Fitting a nanobody to a Saprospiraceae host attachment protein

A phenylalanine at the very end of the target chain is the most distinctive residue of this site, offering an aromatic ring alongside a strand and a lysine-rich helix. The target is a host attachment protein from a Saprospiraceae bacterium, and the binder is a 121-residue nanobody. Every structure and binding effect here is computed, and none has been measured.

Target sequence: MEKKAGVWIDKKKAQLVTFSGENVNIKILESGIETFHPKGGTRSKDVFGPVITVKEKTYLEKEKRQHKKFFEEIFTAIKSMDYLVIMGPALMKKELAKFIDNVNGPKPELLDVQSADSMTENQIVAEIKKAFRHF

Starting nanobody: QVQLQESGGGLVQAGGSLRLSCAASGTTSGIYVMGWYRQAPGKEREFVAAIARGGRTAYADSVKGRFTISRDNAKNTVYLQMNSLKPEDTAVYYCAVKDYNYDDEDDDVYWGQGTQVTVSS

Predicted starting complex, target first:
Amino acid sequence: MEKKAGVWIDKKKAQLVTFSGENVNIKILESGIETFHPKGGTRSKDVFGPVITVKEKTYLEKEKRQHKKFFEEIFTAIKSMDYLVIMGPALMKKELAKFIDNVNGPKPELLDVQSADSMTENQIVAEIKKAFRHF
Amino acid sequence: QVQLQESGGGLVQAGGSLRLSCAASGTTSGIYVMGWYRQAPGKEREFVAAIARGGRTAYADSVKGRFTISRDNAKNTVYLQMNSLKPEDTAVYYCAVKDYNYDDEDDDVYWGQGTQVTVSS
């Protein structure tokens, strides 16, 4: 019996759908990713230039660590599956795909990465089933 | 940018066979899916077959058992072997590939120019 998983992902959450025969299991993982908004001082850039630059670089490094942690949680949940499809509205689907491609050892085969806007839980399940019928 | 070169179309009698080829060139690092679509006059473009990087295939019900899709990953080339052709298979056949640039939000679906397949009764 082939074990199939689909992941709908954006910056805020991943919705993991796994199939076991006719049974469907849905799990939602929150990303925990913070959005960087550079609201530095309103005065001369020279006074806060290096500090603002360091703060921006620090936030970018934190964001990278948060992305990695999020992807590791997703992978842990689906690593025993045989096949995977990924969907989502923006770059997170491609970032997860890159993460999966770089995993060493046993992992599901990533079949496709698709664009998908925000959807209800039932719509996500239907779209993932449709994606597997086209593979 | 990915460029697609299709070949193999033509005119064939019902019951005959044709083999389509489509070679992808340009960026090659992320071609996950290769496939074929077709469009008959006055109809919308429809899915025919697709093949994933690892060899898993999918077919439209109308062609299952008659068409076989395959790919050569070293050449980034996809093939469609079409057997037992019927007049209703008459269409322009389009090669399609998904090439993923991980640093780009665009869904990089590329289409060939199309190759005409005509099946006479």
């Amino acid at each position: 019996m082939e074990k199939k998983a689909g992941v709908w992902i954006d910056k805020k959450k991943a919705q993991l759908v796994t199939f076991s025969g006719e049974n469907v299991n849905i799990k939602i993982l929150e990303s925990g990713i913070e959005t960087f908004h550079p609201k530095g001082g309103t005065r001369s850039k020279d006074v806060f230039g290096p500090v603002i630059t360091v703060k921006e670089k620090t936030y970018l490094e934190k964001e990278k660590r948060q992305h990695k942690k999020f992807f590791e949680e997703i992978f842990t949940a689906i690593k025993s599956m045989d096949y995977l499809v990924i969907m989502g509205p923006a770059l997170m689907k491609k970032e997860l795909a890159k993460f999966i491609d770089n995993v060493n050892g046993p992992k599901p085969e990533l079949l496709d990465v698709q664009s998908a806007d925000s959807m209800t839980e039932n719509q996500i399940v239907a779209e993932i089933k449709k994606a597997f019928r086209h593979f | 940018q990915v460029q697609l070169q299709e070949s193999g179309g033509g005119l064939v009698q019902a019951g005959g066979s044709l083999r389509l080829s489509c070679a992808a060139s340009g960026t090659t690092s992320g071609i996950y899916v290769m496939g074929w679509y077709r469009q008959a006059p006055g109809k919308e473009r429809e899915f025919v077959a697709a093949i994933a990087r690892g060899g898993r295939t999918a077919y439209a019900d109308s062609v299952k058992g008659r068409f076989t899709i395959s790919r050569d990953n070293a050449k980034n080339t996809v093939y469609l072997q079409m057997n037992s052709l019927k007049p209703e298979d008459t269409a322009v056949y389009y090669c399609a590939v998904k090439d993923y640039n991980y640093d780009d939000e665009d869904d990089d679906v590329y289409w060939g120019q199309g190759t005409q397949v005509t099946v006479s009764s």

Numbering runs sequentially along each chain, without an antibody scheme. At the start, the binder's CDR2 loop covers target F135 and E109, CDR1 lies against target L110 and D112, and CDR3 reaches from that strand to the helix carrying target K94, K98 and D101. Each mutant is made from the running best and compared with it.

Changing K to I at position 98, in CDR3, is expected to reduce affinity. The binder's lysine packs against target D112 and forms a salt bridge with it, whereas the mutant has no reliable pose. Isoleucine cannot pair with a carboxylate, which probably accounts for the loss.

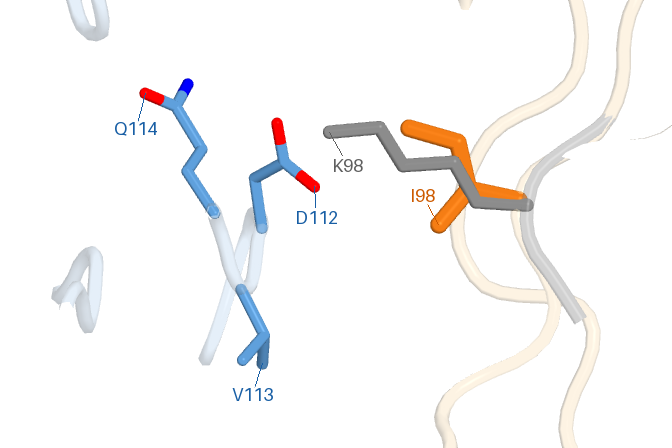
K to I at binder position 98, overlaid on the earlier pose near target D112, V113 and Q114, with the old side chain gray, the new one orange and target residues blue. Throughout, dashed lines are the polar contacts of just the one model drawn; the description keeps to bonds found in a majority of the models.

With A to K at position 52, in CDR2, the nanobody is predicted to bind more weakly. The alanine rests on target F135, and with lysine the complex cannot be placed confidently. A long, charged side chain may be hard to accommodate beside that ring.

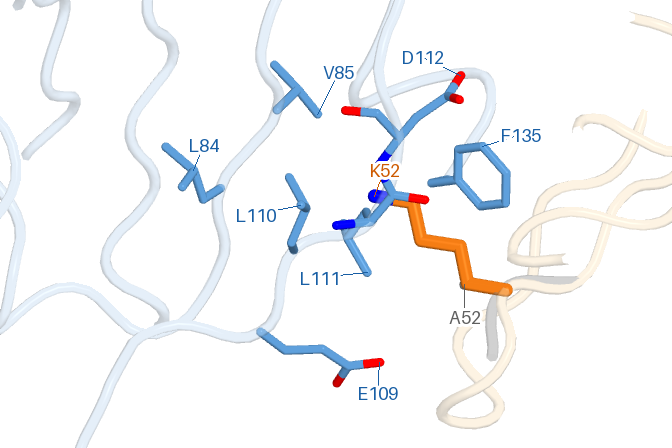
A to K at position 52, overlaid on the earlier pose near target E109, L111 and F135.

A to P at position 58, also in CDR2, is expected to reduce affinity. The alanine contacts target H134 and F135, while the proline mutant finds no convincing arrangement. Proline restricts the backbone and removes an amide hydrogen, so it may distort this stretch.

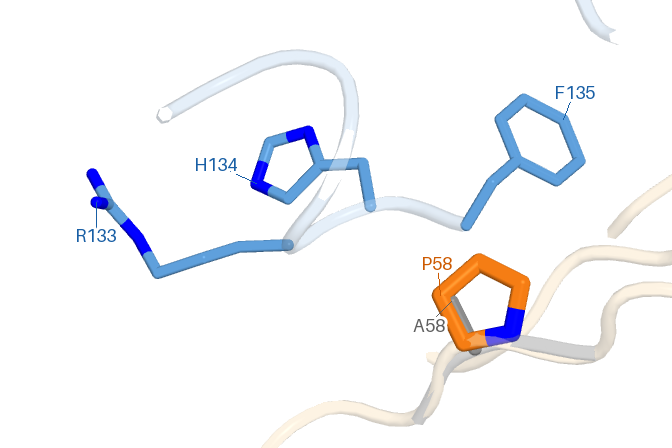
A to P at position 58, overlaid on the earlier pose near target R133, H134 and F135.

Pairing R to H at position 56, in CDR2, with D to N at position 108, in CDR3, is expected to enhance affinity, and this becomes the running best. Histidine keeps the arginine's packing on target Y83, L111 and F135. It gives up a salt bridge to target E2 and a hydrogen bond to the F135 backbone, but also removes a positive charge near target K4. Position 108 loses its salt bridge to target K94, while binder E105 gains contact with target A90. Relief of repulsion may help, though neither change can be credited alone.

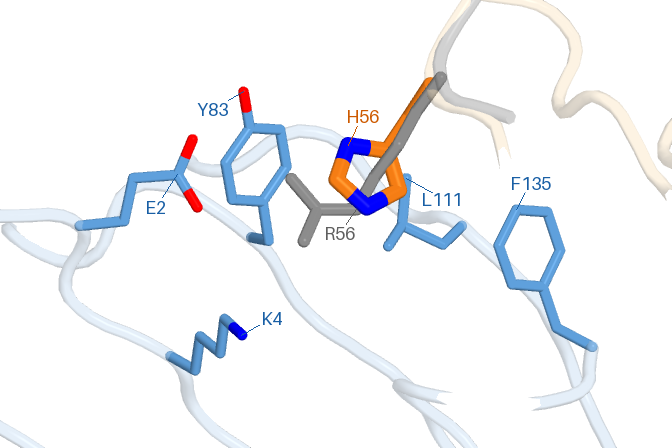
R to H at position 56, with target E2, K4, Y83, L111 and F135.

The mutant with D to W at position 104, in CDR3, is predicted to bind more weakly. Both residues hydrogen-bond to target K94 through their backbone, and the large ring adds no packing. A second backbone bond to K94 passes from binder N101 to E105, which loses its packing on target A90 and L91. Tryptophan seems to disturb the loop for no return.

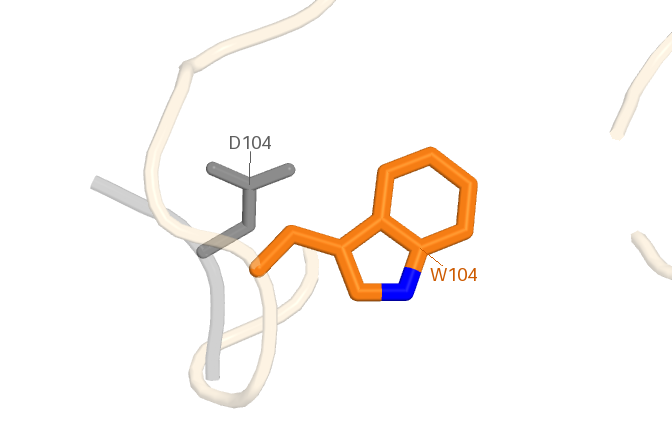
D to W at position 104, with the old binder overlaid on the new pose and no target residue close enough to draw.

V to I at position 33, in CDR1, is expected to reduce affinity sharply. Valine fits against target D112 and F135, yet one extra carbon leaves the mutant without a dependable pose. The likely reading is that this spot has very little spare room.

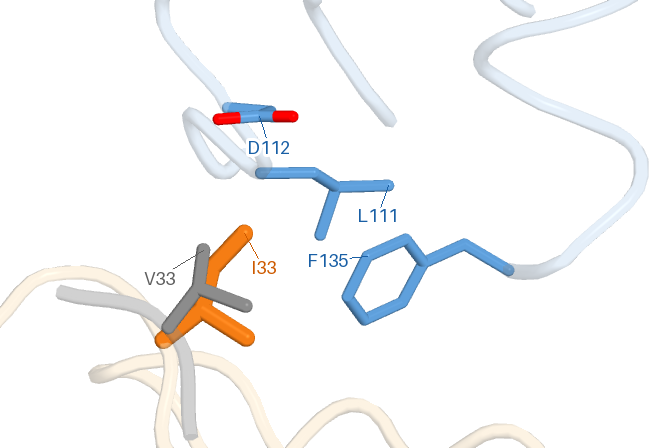
V to I at position 33, with target L111, D112 and F135.

After A to Y at position 58, the nanobody is predicted to bind far more weakly. The alanine's contact with target F135 gives way to an uncertain complex. Tyrosine might seem a natural partner for phenylalanine, but this result and the proline suggest that the position needs a small residue with an ordinary backbone.

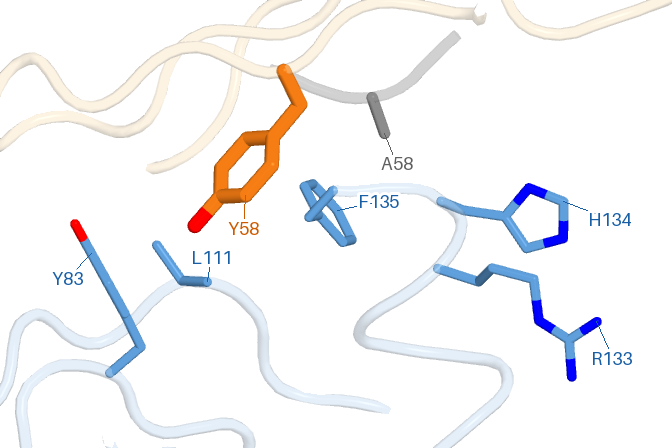
A to Y at position 58, with target Y83, L111, H134 and F135.

Combining G to D at position 54, in CDR2, with Y to F at position 102, in CDR3, is expected to reduce affinity greatly. The glycine backbone bonds to target E109, and the tyrosine packs on target K98 and bonds to D101. No trustworthy pose remains. Aspartate could repel E109 and phenylalanine lacks the hydroxyl, but the two effects cannot be separated.

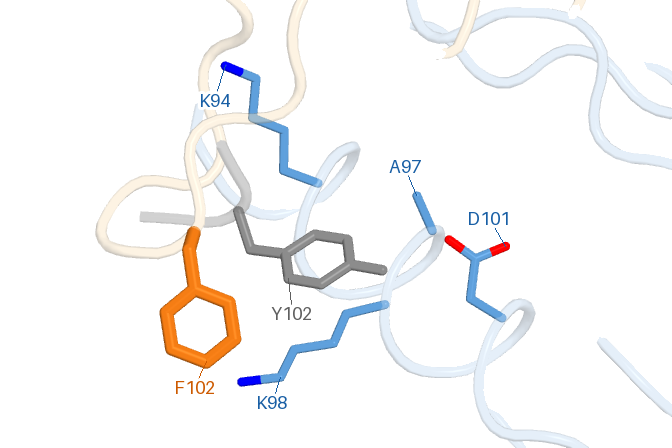
Y to F at position 102, overlaid on the earlier pose near target K94, A97, K98 and D101.

Y to A at position 102 is predicted to make the nanobody bind more tightly, and it is carried forward. The ring's contacts with target K98 and D101 disappear, and the alanine backbone bonds to target K94 in place of binder N101. Binder Y100 leaves target V113 and now lies against A97, K98 and D101. Binder Y32 gains target V113, V33 gains L111, and A52 shifts from F135 to E109. Removing one ring apparently lets another take its place and the interface settle differently.

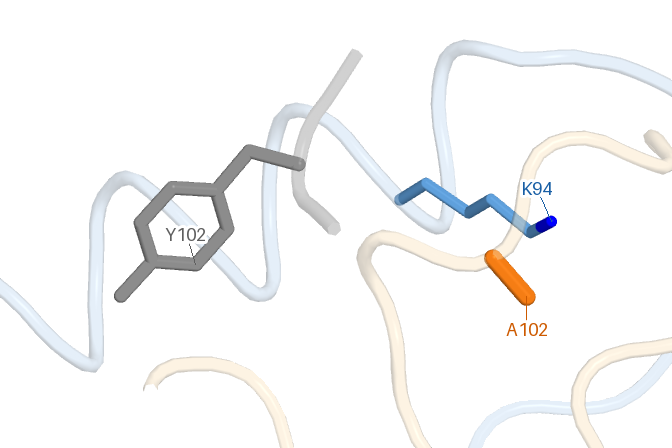
Y to A at position 102 near target K94, with the old binder overlaid on the new pose.

Together, K to T at position 98 and N to Y at position 108 give a mutant predicted to bind much more weakly. The lysine pairs with target D112, and the asparagine by now bonds to the backbone of target V113. The mutant has no settled pose. Losing the lysine fits the earlier isoleucine result, though the bulky tyrosine may also contribute.

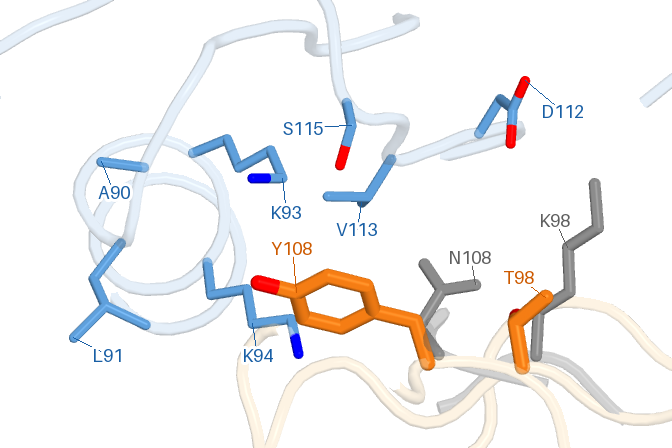
K to T at position 98 and N to Y at position 108, overlaid on the earlier pose near target K94, D112, V113 and S115.

Y to E at position 100, in CDR3, is expected to reduce affinity steeply. The tyrosine lies on target A97, K98 and D101 and hydrogen-bonds to D101, whereas glutamate yields no credible complex. It probably costs the broad packing surface while setting one acid against another.

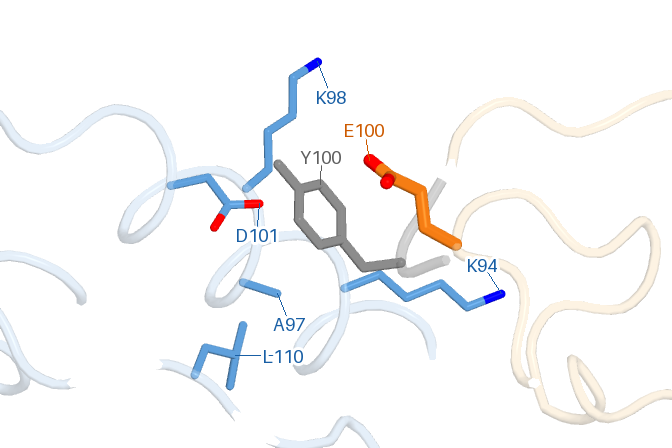
Y to E at position 100, with target A97, K98 and D101.

A CDR2 mutant carrying I to E at position 51 and G to L at position 55 is predicted to bind far more weakly. The isoleucine only grazes target F135, the glycine backbone bonds to target E109, and the mutant's placement is unresolved. Position 51 usually faces a nanobody's core and glycine permits tight turns, so either change could upset the loop.

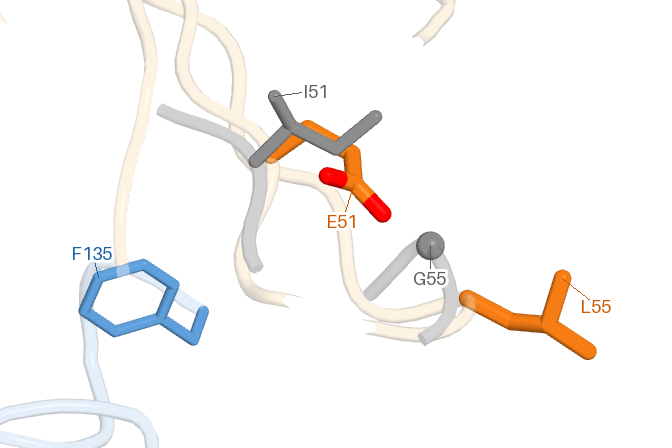
I to E at position 51 and G to L at position 55, with target F135.

G to R at position 54 is expected to enhance affinity, making this the running best. Arginine keeps the backbone bond to target E109, adds packing and a salt bridge with that residue, and bonds to the backbone of target K107. Binder G55 loses its own bond to E109. A positive charge appears to suit this acidic spot, which also fits the earlier mutant containing aspartate here.

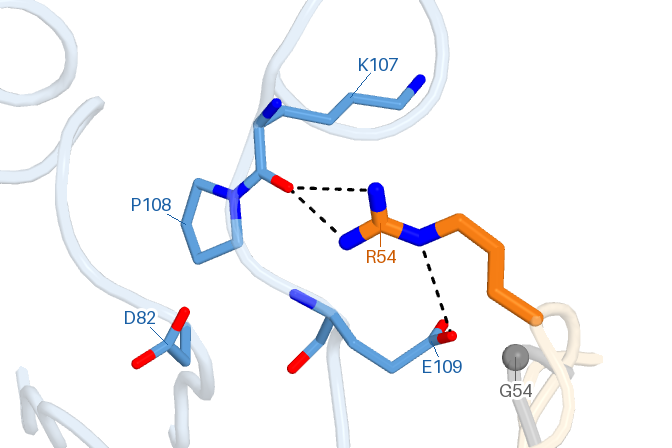
G to R at position 54, with target D82, K107, P108 and E109.

With A to I at position 50 and A to K at position 52, both in CDR2, a large reduction in affinity is expected. The alanines touch target F135 and E109 respectively, and their replacements leave no well-defined pose. Lysine might have paired with E109, but crowding plausibly dominates. The isoleucine's share is unknown.

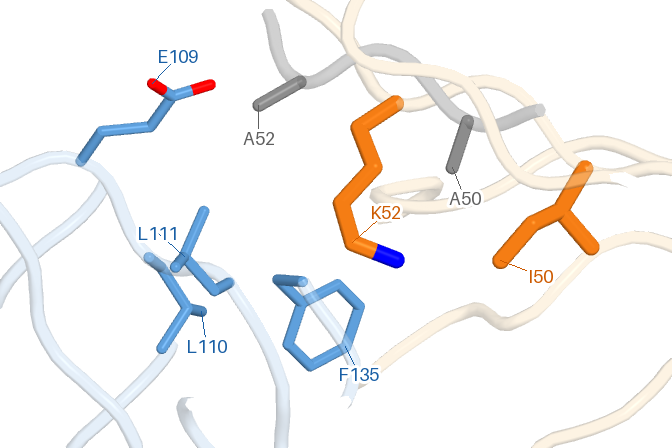
A to I at position 50 and A to K at position 52, with target E109, L110, L111 and F135.

Y to V at position 32, in CDR1, leaves predicted affinity about the same, so tyrosine stays. Tyrosine spans target L110 through V113 and bonds to the V113 backbone, while valine reaches only L110. Binder Y100 picks up target L110 and V113, and binder D104 trades its bond to target K94 for a salt bridge with K93. These gains may offset the losses, which include the salt bridge from binder R54 and the packing of H56 on target L111.

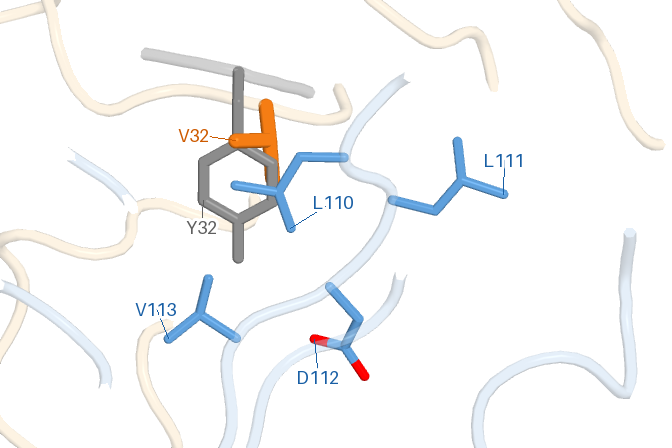
Y to V at position 32, with target L110, L111, D112 and V113.

Predicted binding is essentially unchanged by D to N at position 104, and the change is not kept. The backbone bond to target K94 fades to a glancing contact, binder E105 loses contacts with target L91 and K93, and binder R54 gains packing on target K107. The negative charge here seems dispensable.

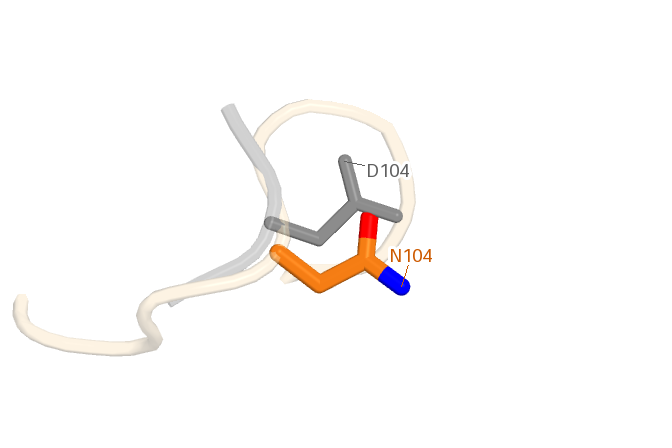
D to N at position 104, with no target residue close enough to draw.

Y to W at position 32 is expected to reduce affinity heavily. Tryptophan covers the same stretch of target, L110 through V113, with its hydrogen bond going to the backbone of L111 instead of V113. Such similar contacts do not explain so large a drop.

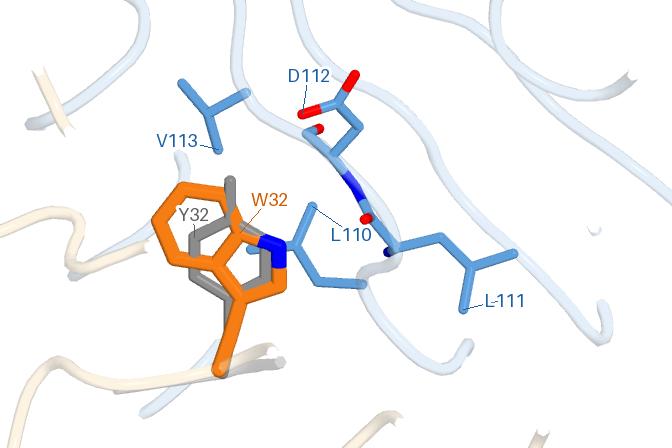
Y to W at position 32, with target L110, L111, D112 and V113.

Y to N at position 32 plus Y to W at position 100 gives a nanobody predicted to bind more weakly. Asparagine merely brushes target D101, E109 and L110, while tryptophan leaves the helix for the strand that binder Y32 covered. Binder R53 loses its salt bridge to target D101, and binder A102 and E105 lose backbone bonds to target K94 and K93. The pair seems to sacrifice its hold on the helix.

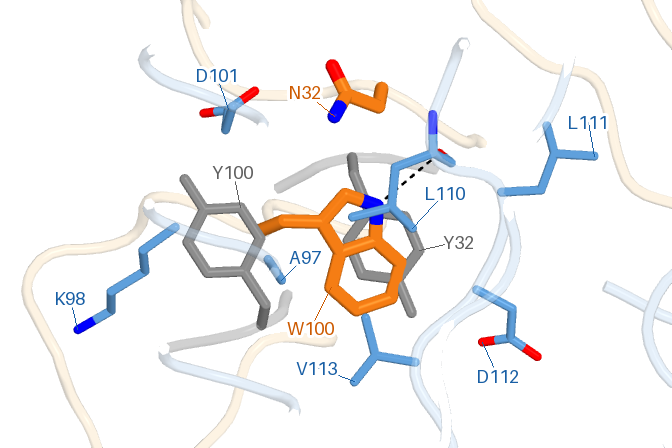
Y to N at position 32 and Y to W at position 100, with target A97, K98, D101 and L110 through V113.

The best design overall carries R to H at position 56, D to N at position 108, Y to A at position 102 and G to R at position 54. It has a confidently modelled interface and is predicted to bind far more tightly than the start.

Final nanobody: QVQLQESGGGLVQAGGSLRLSCAASGTTSGIYVMGWYRQAPGKEREFVAAIARRGHTAYADSVKGRFTISRDNAKNTVYLQMNSLKPEDTAVYYCAVKDYNADDEDDNVYWGQGTQVTVSS

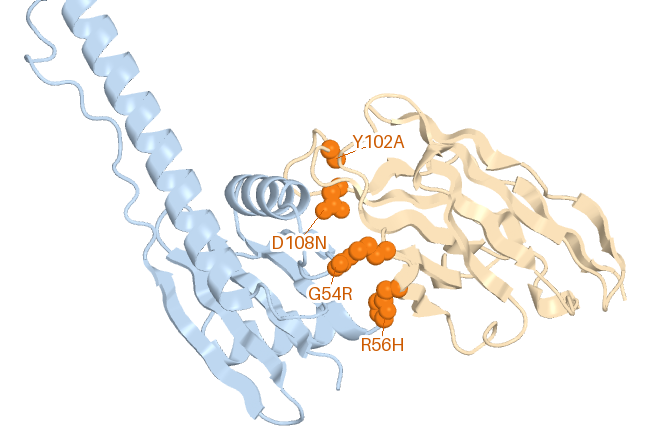
The whole final complex, with the target pale blue, the binder pale orange and side chains that differ from the start as orange spheres.

The predictions favor a binder that answers the target's acids with positive charges: binder R54 for target E109, R53 for D101 and K98 for D112. They favor tyrosine at binder position 100 against the helix, with a small residue at 102, and tyrosine or valine at 32 along the strand. Around target L111 and F135 they favor a compact surface of binder V33, A50, A52 and A58, with H56 covering target Y83, although that histidine was only tested alongside N108. They disfavor extra bulk on this compact surface, proline at 58, tryptophan at 32 or 104, removal of the lysine at 98, and acidic side chains facing target D101 or, less certainly, E109.